# Mutants of a minibinder against a Gemmataceae protein

The starting design was an 85-residue minibinder that lay against its target with one helix and two strands. The target was the gamma-butyrobetaine hydroxylase-like N-terminal domain-containing protein from Gemmataceae. All structures and binding outcomes described here were predicted, not measured.

Target sequence: MATAASPTALRREGDGLRIDWADGASTFTAWRTLRKACPCAACTEDGKKPPDPFRVLTPQEAAAGPPAPTAMRPVGRYAYQIEWNDGHDTGIYPLELLRRLGEMTNSQ

Starting design: SELERIYRKLKMEYNWLLSKYEMYNNPTNLKLMKDKNGNEVFRPVPLTKAEKKEAKRMRKIVKKMIKITYKLIKIYEKLVKKENQ

Modelled complex:
């Protein structure tokens, strides 16, 4: 397995994403963790800056409950795009990131 | 520097747009469905006519954004080089 193994199944399990991998591994990542780990440019820059206490939430952000996906789409053979219930749709998650996040949360 | 930070952000956005273009060029939706054992599984589903039309529209928009972002990258590349002189 020189590269990240391919997913064989994507499942919702409780409050998160369960991925079965071709190499036999199974990983779980909570939706909240996936949302916080969004790799898009905006989320990456937000994590590097102090919070802006004057930021005005959009109505969709204000009404959103705990993070949950509203859509998932494959991007080639190397990533999945996830759209979220707060309207955020710019996150494209490489398979390597999904694997790493699941492995990091195994011991939670 | 601030110019170098903007340059890196533009390159990240460019790569994101390329991925988004690929997504709309070969559109597939995954929907949450129950299998016969009750497990909730994300499965590919056929696109509706409306979803196909939207993917076409989004492809055109993303293609234009790629062109604009590329031009901005070239501008900032030159500015960063001047800053480093």
């Amino acid at each position: 397995m020189a590269t990240a193994a391919s997913p064989t199944a994507l499942r919702r399990e409780g409050d998160g994403l369960r991925i079965d991998w071709a190499d036999g591994a199974s990983t779980f990542t909570a939706w909240r963790t996936l949302r916080k780990a969004c790799p898009c440019a905006a989320c990456t820059e937000d994590g590097k800056k102090p919070p802006d206490p004057f930021r005005v939430l959009t109505p969709q952000e204000a009404a959103a409950g705990p993070p949950a996906p509203t859509a998932m789409r494959p991007v080639g053979r190397y990533a999945y795009q996830i759209e979220w219930n707060d309207g955020h749709d710019t996150g494209i998650y490489p398979l390597e990131l999904l694997r790493r996040l699941g492995e990091m949360t195994n011991s939670q | 520097s601030e110019l170098e930070r903007i340059y890196r952000k533009l390159k990240m956005e460019y790569n994101w747009l390329l991925s988004k273009y690929e997504m709309y060029n070969n559109p597939t939706n995954l929907k949450l469905m129950k299998d016969k054992n009750g497990n909730e599984v994300f499965r590919p589903v056929p696109l509706t006519k409306a979803e196909k039309k939207e993917a076409k529209r989004m492809r055109k928009i993303v293609k234009k954004m790629i062109k604009i972002t590329y031009k901005l990258i070239k501008i900032y590349e030159k500015l960063v080089k001047k800053e480093n002189q």

Along the binder's first helix, R5 formed a salt bridge with target E45, and M12 rested on target A41 and T44. Binder W16 covered target T90 and I92, S19 and E22 hydrogen-bonded to target Y78, and M23 lay across target R73, V75 and Q81. On the first strand, L30 met target M72, P74 and Y80. The second strand paired with the target backbone, with E40 forming a salt bridge to target R12 and F42 sitting in a pocket of target L10, R11, R12, L17, W31 and M72.

Each mutant was built on, and compared with, the best design so far, called the reference. All mutations were in the binder.

1. After E22L and L30W, the binder showed a large loss in predicted affinity relative to the starting design. No reliable bound arrangement emerged. Leucine could not keep the hydrogen bond from E22 to target Y78, and tryptophan may have been too bulky for the space L30 occupied by target M72, P74 and Y80. Either mutation could have been responsible.

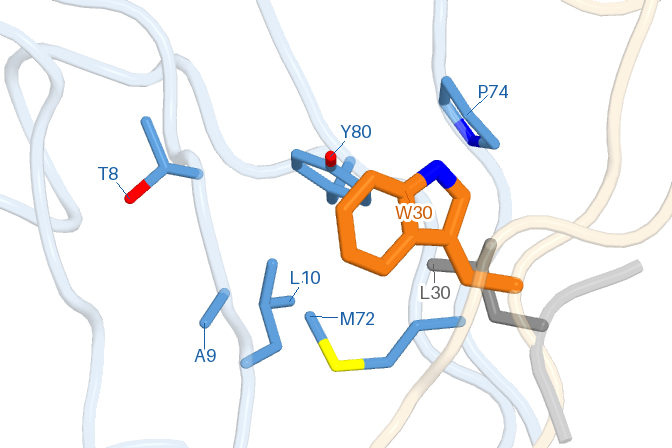
L30W near target M72, P74 and Y80, with the old side chain in gray, the new one in orange and target residues in blue. Throughout, dashed lines are the polar contacts of just the one model drawn; the text follows the consensus of the predictions, so the two can differ.

2. Predicted binding under K9R was improved. K9, in the first helix, had only grazed target A41, and arginine made no lasting contact in this model. Elsewhere, binder E22 gained contact with target V75 and lost its hydrogen bond to target Y78. These contacts did not explain the gain. K9R was carried forward in the new reference.

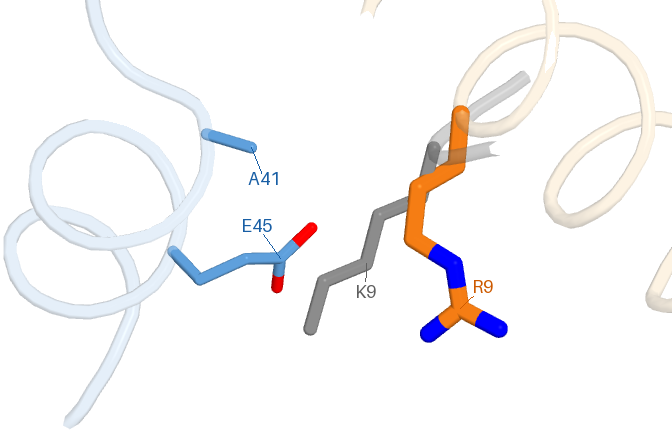
K9R with target A41 and E45.

3. L18R with F42I was a large loss for computed binding. The mutant could not be placed on the target with confidence. L18, in the first helix, had made no stable contact, whereas F42 had filled the pocket around target L17, W31 and M72. Removal of the aromatic ring seemed the likelier cause, although the new charge at position 18 could have contributed.

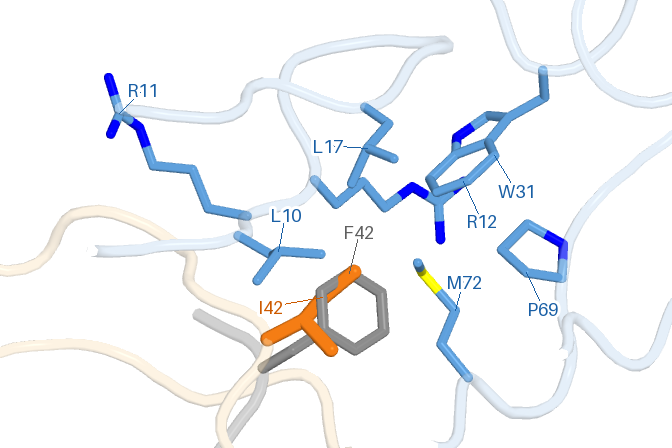
F42I among target L10, L17, W31 and M72.

4. After E13W, modelled affinity fell below that of the reference. E13 had sat on the first helix just within reach of target A41, and the much larger tryptophan found no consistent partner. Binder K20 gained contact with target I92, but nothing in the contacts accounted for the decline.

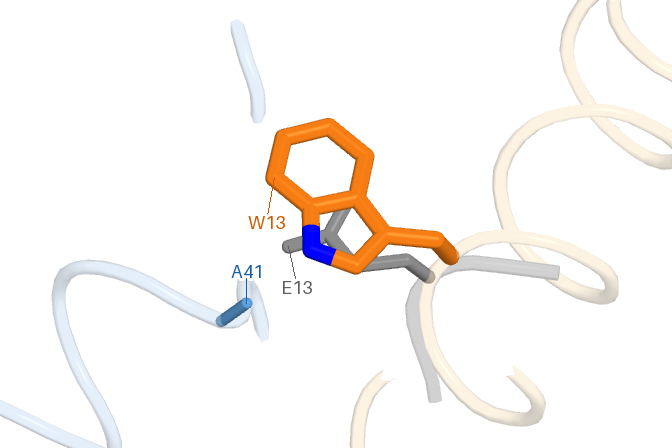
E13W beside target A41.

5. Predicted binding under E40I was severely impaired, and the binder's position became uncertain. E40 had held target R12 through a backbone hydrogen bond, side-chain packing and a salt bridge. Isoleucine generally suits a strand but carries no charge, so this single mutation suggested that the charge pair helped anchor the second strand.

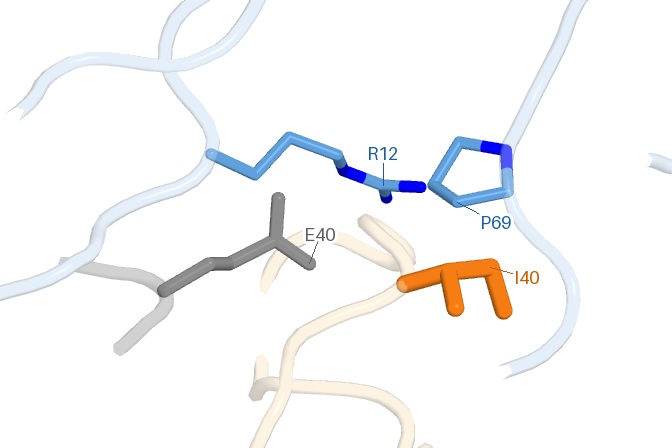
E40I, overlaid on the reference pose, with target R12 and P69.

6. F42Y was about neutral for modelled binding and was not retained. Tyrosine kept the backbone hydrogen bond to target L10 and touched the same pocket residues as phenylalanine. The pocket appeared to accept an added hydroxyl on the ring without gaining anything from it.

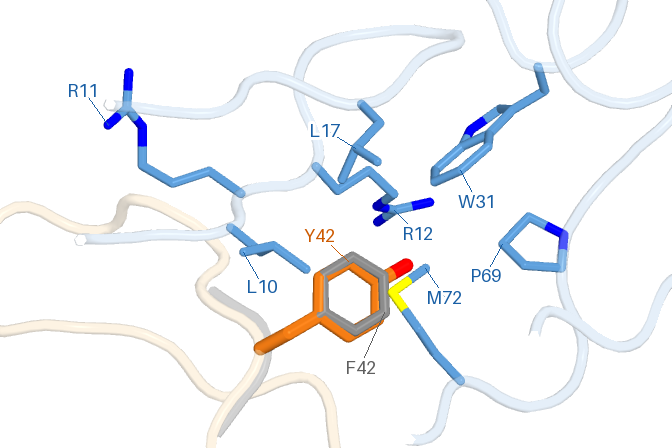
F42Y among target L10, R12, L17, W31 and M72.

7. After M12R and K20M, predicted affinity was roughly level with the reference. On the first helix, arginine at position 12 gave up most of methionine's contact with target A41, while methionine at position 20 settled against target I92, which lysine had only brushed. The effects may have cancelled, or both may have been small. Neither mutation was kept.

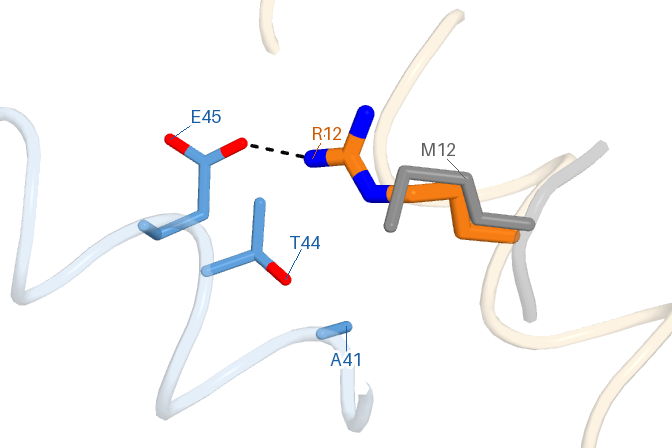
M12R with target A41, T44 and E45.

8. Computed binding under K20Y and F42Q was greatly impaired. No dependable complex was obtained. K20 had been peripheral, near target I92, while F42 had been surrounded by target side chains. A polar, flexible glutamine was probably a poor substitute for the ring in that largely hydrophobic pocket, though the tyrosine's effect was not separated out.

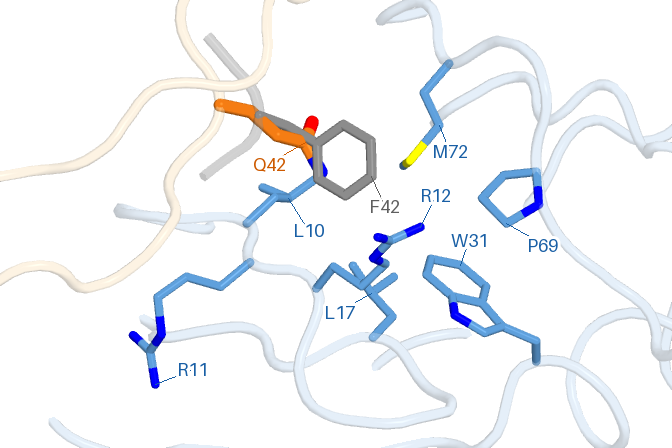
F42Q, overlaid on the reference pose, with target L10, L17, W31 and M72.

9. T28E with F42W was essentially binding-neutral in the prediction. On the first strand, glutamate lay against target P74 as threonine had. Tryptophan preserved the contacts of F42 and also reached target P69, indicating room for a larger aromatic group. The added contact brought the pair no net advantage, and the reference stood.

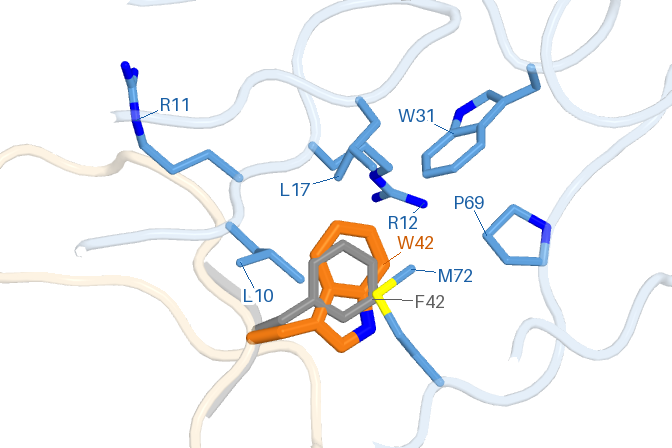
F42W among target L17, W31, P69 and M72.

10. After E13P and L18F, expected affinity dropped far below the reference. Neither position held the target firmly before or after. However, binder W16 and S19 both lost contact with target I92, and E22 left target V75. Proline lacks the backbone hydrogen needed within a helix, so it may have distorted this stretch, although a role for L18F was not excluded.

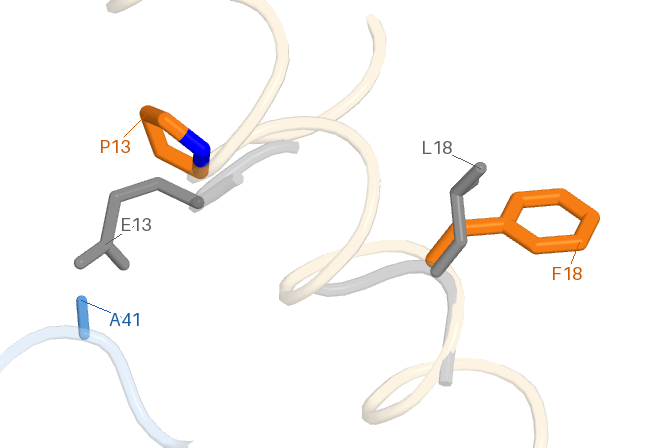
E13P and L18F with target A41.

11. Predicted binding under R5N and E22Q was strongly impaired, leaving no well-defined placement. In the reference, R5 had been only marginally in touch with target E45, and E22 had rested on target V75 and G76. Both mutations removed a charge from the first helix, and asparagine is also a weaker helix former, but such modest contacts did not explain the size of the loss.

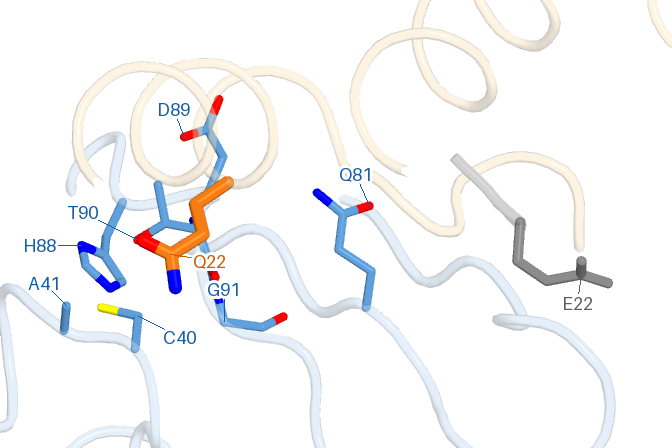
E22Q, overlaid on the reference pose, with target Q81, H88, D89 and T90.

12. S19F with M23E was a major loss for modelled binding. The binder had no trustworthy position on the target. The small S19 had fitted against target I92, where phenylalanine may have crowded the helix away. M23 had spread over target R73, V75 and Q81, and glutamate may have covered that patch poorly despite the nearby arginine. The two effects could not be separated.

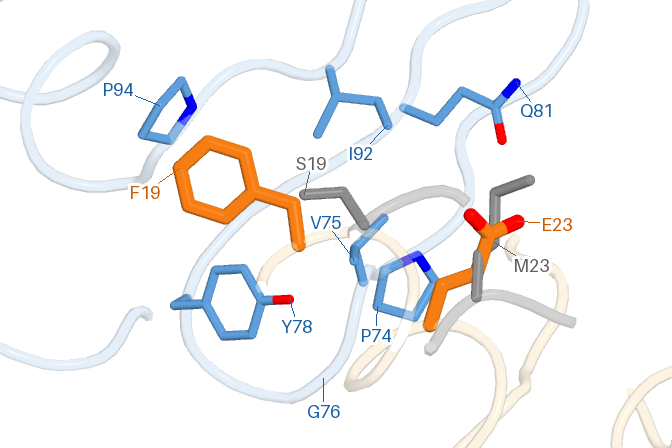
S19F and M23E with target V75, Y78, Q81 and I92.

13. After L32F and E40Q, the binder lost much of its predicted affinity, and the complex was poorly defined. L32 and E40, one on each strand, had both leaned on target R12. Glutamine kept the length of glutamate but not its charge, so the result agreed with E40I. The bulkier phenylalanine could also have disturbed the same arginine.

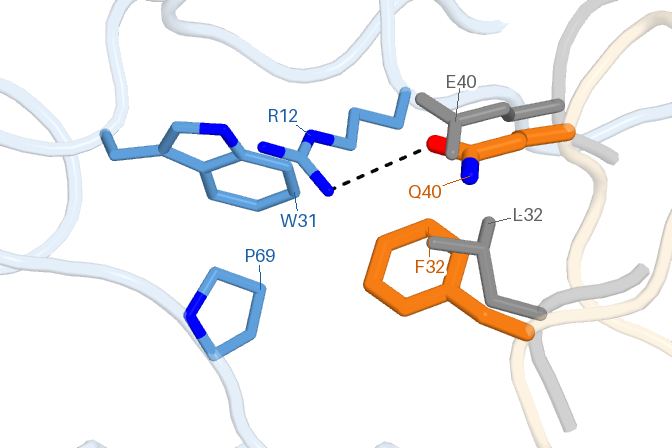
L32F and E40Q with target R12, W31 and P69.

14. Computed binding under E40D and F42A was heavily impaired, with no convincing bound structure. Both of the second strand's main contacts were altered. Aspartate shortened the acid that had paired with target R12, and alanine left only a methyl group for the pocket by target L17 and W31. An emptied pocket was a plausible cause, but was not tested alone.

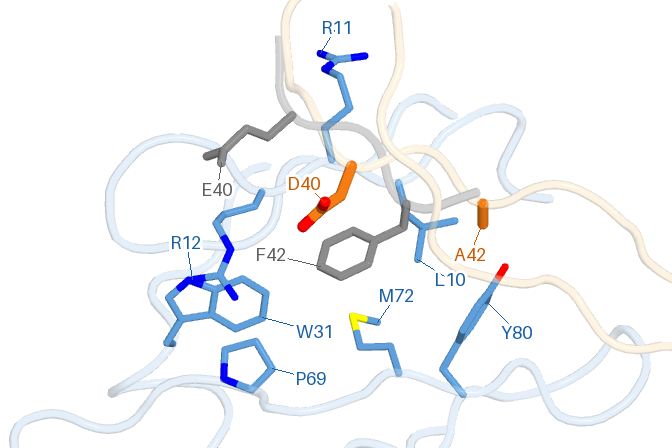
E40D and F42A with target L10, R12, W31 and M72.

15. E22D with F42W was a gain for predicted binding. Where E22 had rested on target V75 and G76, the shorter aspartate lay against target Y78 and hydrogen-bonded to it. Tryptophan kept the backbone bond to target L10 and reached target P69, though here it lost contact with target R12 and W31. Because F42W had been neutral alongside T28E, the aspartate may have mattered more, but neither mutation was isolated. Both joined K9R in the reference.

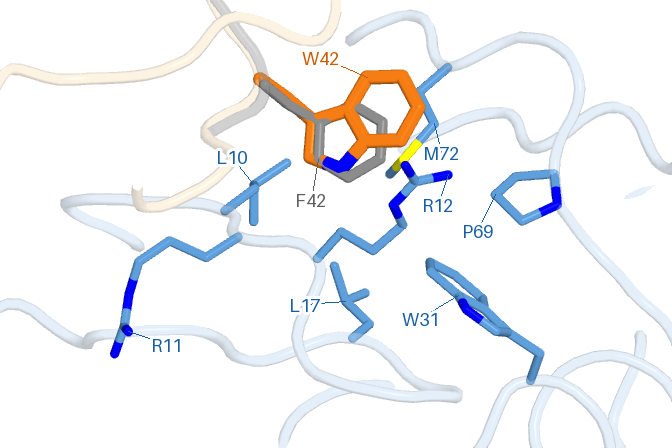
F42W with target L10, R11, L17, P69 and M72.

16. After N26M, modelled affinity was far lower than that of the reference, and the binder could not be reliably positioned. N26 lay in the loop between the first helix and first strand and had no persistent target contact, so the interface offered no explanation. Asparagine often supports tight turns, and its replacement may have changed how the loop presented the strands.

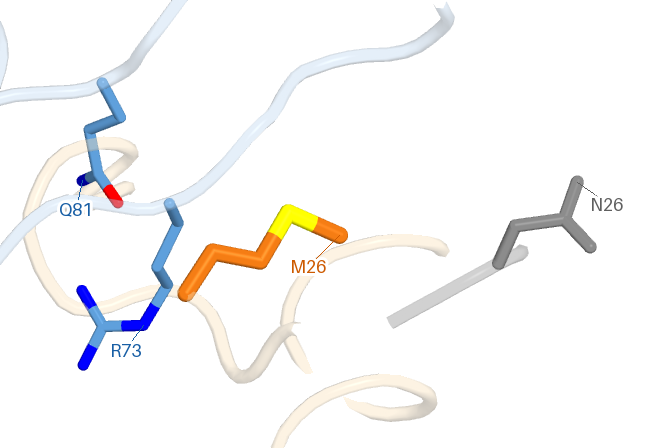
N26M, overlaid on the reference pose, with target R73 and Q81.

17. Predicted binding under W16Y and T28Y was improved. Y16 still covered target T90 and I92, without tryptophan's hydrogen bond to the T90 backbone. Y28 stayed on target P74, which binder N26 now also touched. Binder M12 lost contact with target T44, N29 its hydrogen bond to target R73, and L30 its backbone bond to target M72. Aromatic rings stack well on proline, which may have outweighed these losses, but neither tyrosine could be credited alone. Both were carried forward.

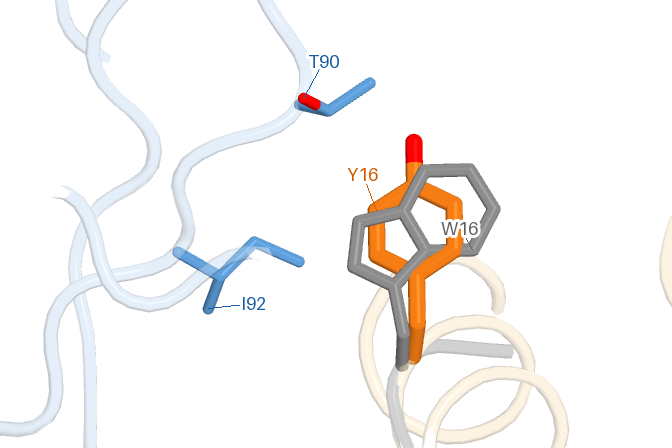
W16Y with target T90 and I92.

18. M12E with L30P was a large loss for expected binding, and no credible complex emerged. M12 had offered a nonpolar surface to target A41, where glutamate introduced a charge. L30 had sat against target M72, P74 and Y80, and proline would be expected both to reduce that packing and to bend the first strand. Either or both could have caused the loss.

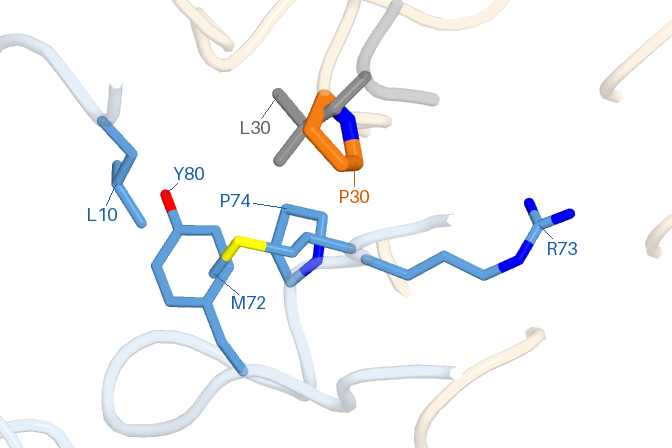
L30P with target M72, R73, P74 and Y80.

19. After S19V and E40D, the binder showed a steep loss in predicted affinity. Valine still touched target I92, and aspartate kept the backbone bond, packing and salt bridge with target R12. The losses lay elsewhere on the first helix, where R9 gave up the contact it had by then formed with target A41, and Y16 left target T90 and I92. The branched valine may have displaced the helix, or the shorter acid may have shifted the whole binder.

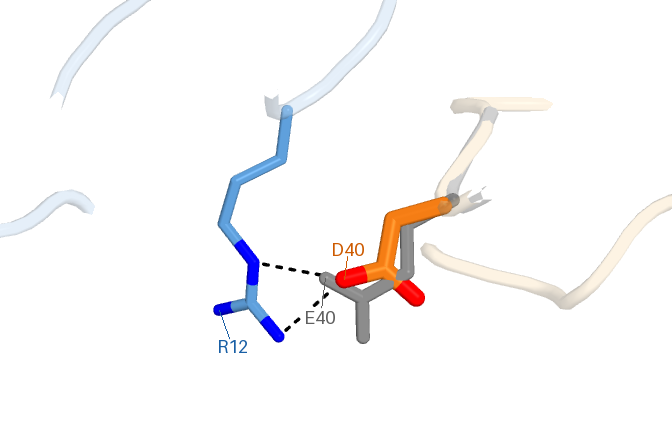
E40D with target R12.

The best design was mutant 17, which carried K9R, W16Y, E22D, T28Y and F42W. Its interface was modelled with confidence, and its predicted binding was far better than that of the starting design.

Final design: SELERIYRRLKMEYNYLLSKYDMYNNPYNLKLMKDKNGNEVWRPVPLTKAEKKEAKRMRKIVKKMIKITYKLIKIYEKLVKKENQ

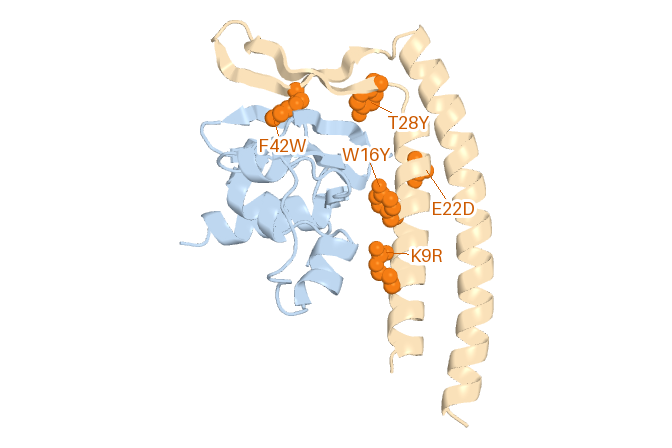
The final complex, with the target in pale blue, the binder in pale orange and the side chains that differ from the start as orange spheres.

Overall, the predictions favored a second strand paired with the target backbone at L10 and R12 and anchored by two side chains. Binder position 42 called for an aromatic ring in the pocket around target L17, W31 and M72, where phenylalanine, tyrosine and tryptophan all fitted. Position 40 did best with glutamate facing target R12. On the first strand, the favored design placed leucine at position 30 against target M72, P74 and Y80, tyrosine at 28 on target P74, and leucine at 32 on target R12. Its helix carried arginine at 9 and methionine at 12 beside target A41, an aromatic residue at 16 over target T90 and I92, a small serine at 19, aspartate at 22 for target Y78, and methionine at 23 across target R73, V75 and Q81.

Single mutants argued against isoleucine at binder position 40, methionine in place of the loop asparagine at 26, and tryptophan at 13. With less certainty, because the mutations came in pairs, the predictions also disfavored non-aromatic residues at 42, a shorter acid at 40, uncharged residues at 22, added bulk at 19 or 30, and proline within the contacting helix or first strand.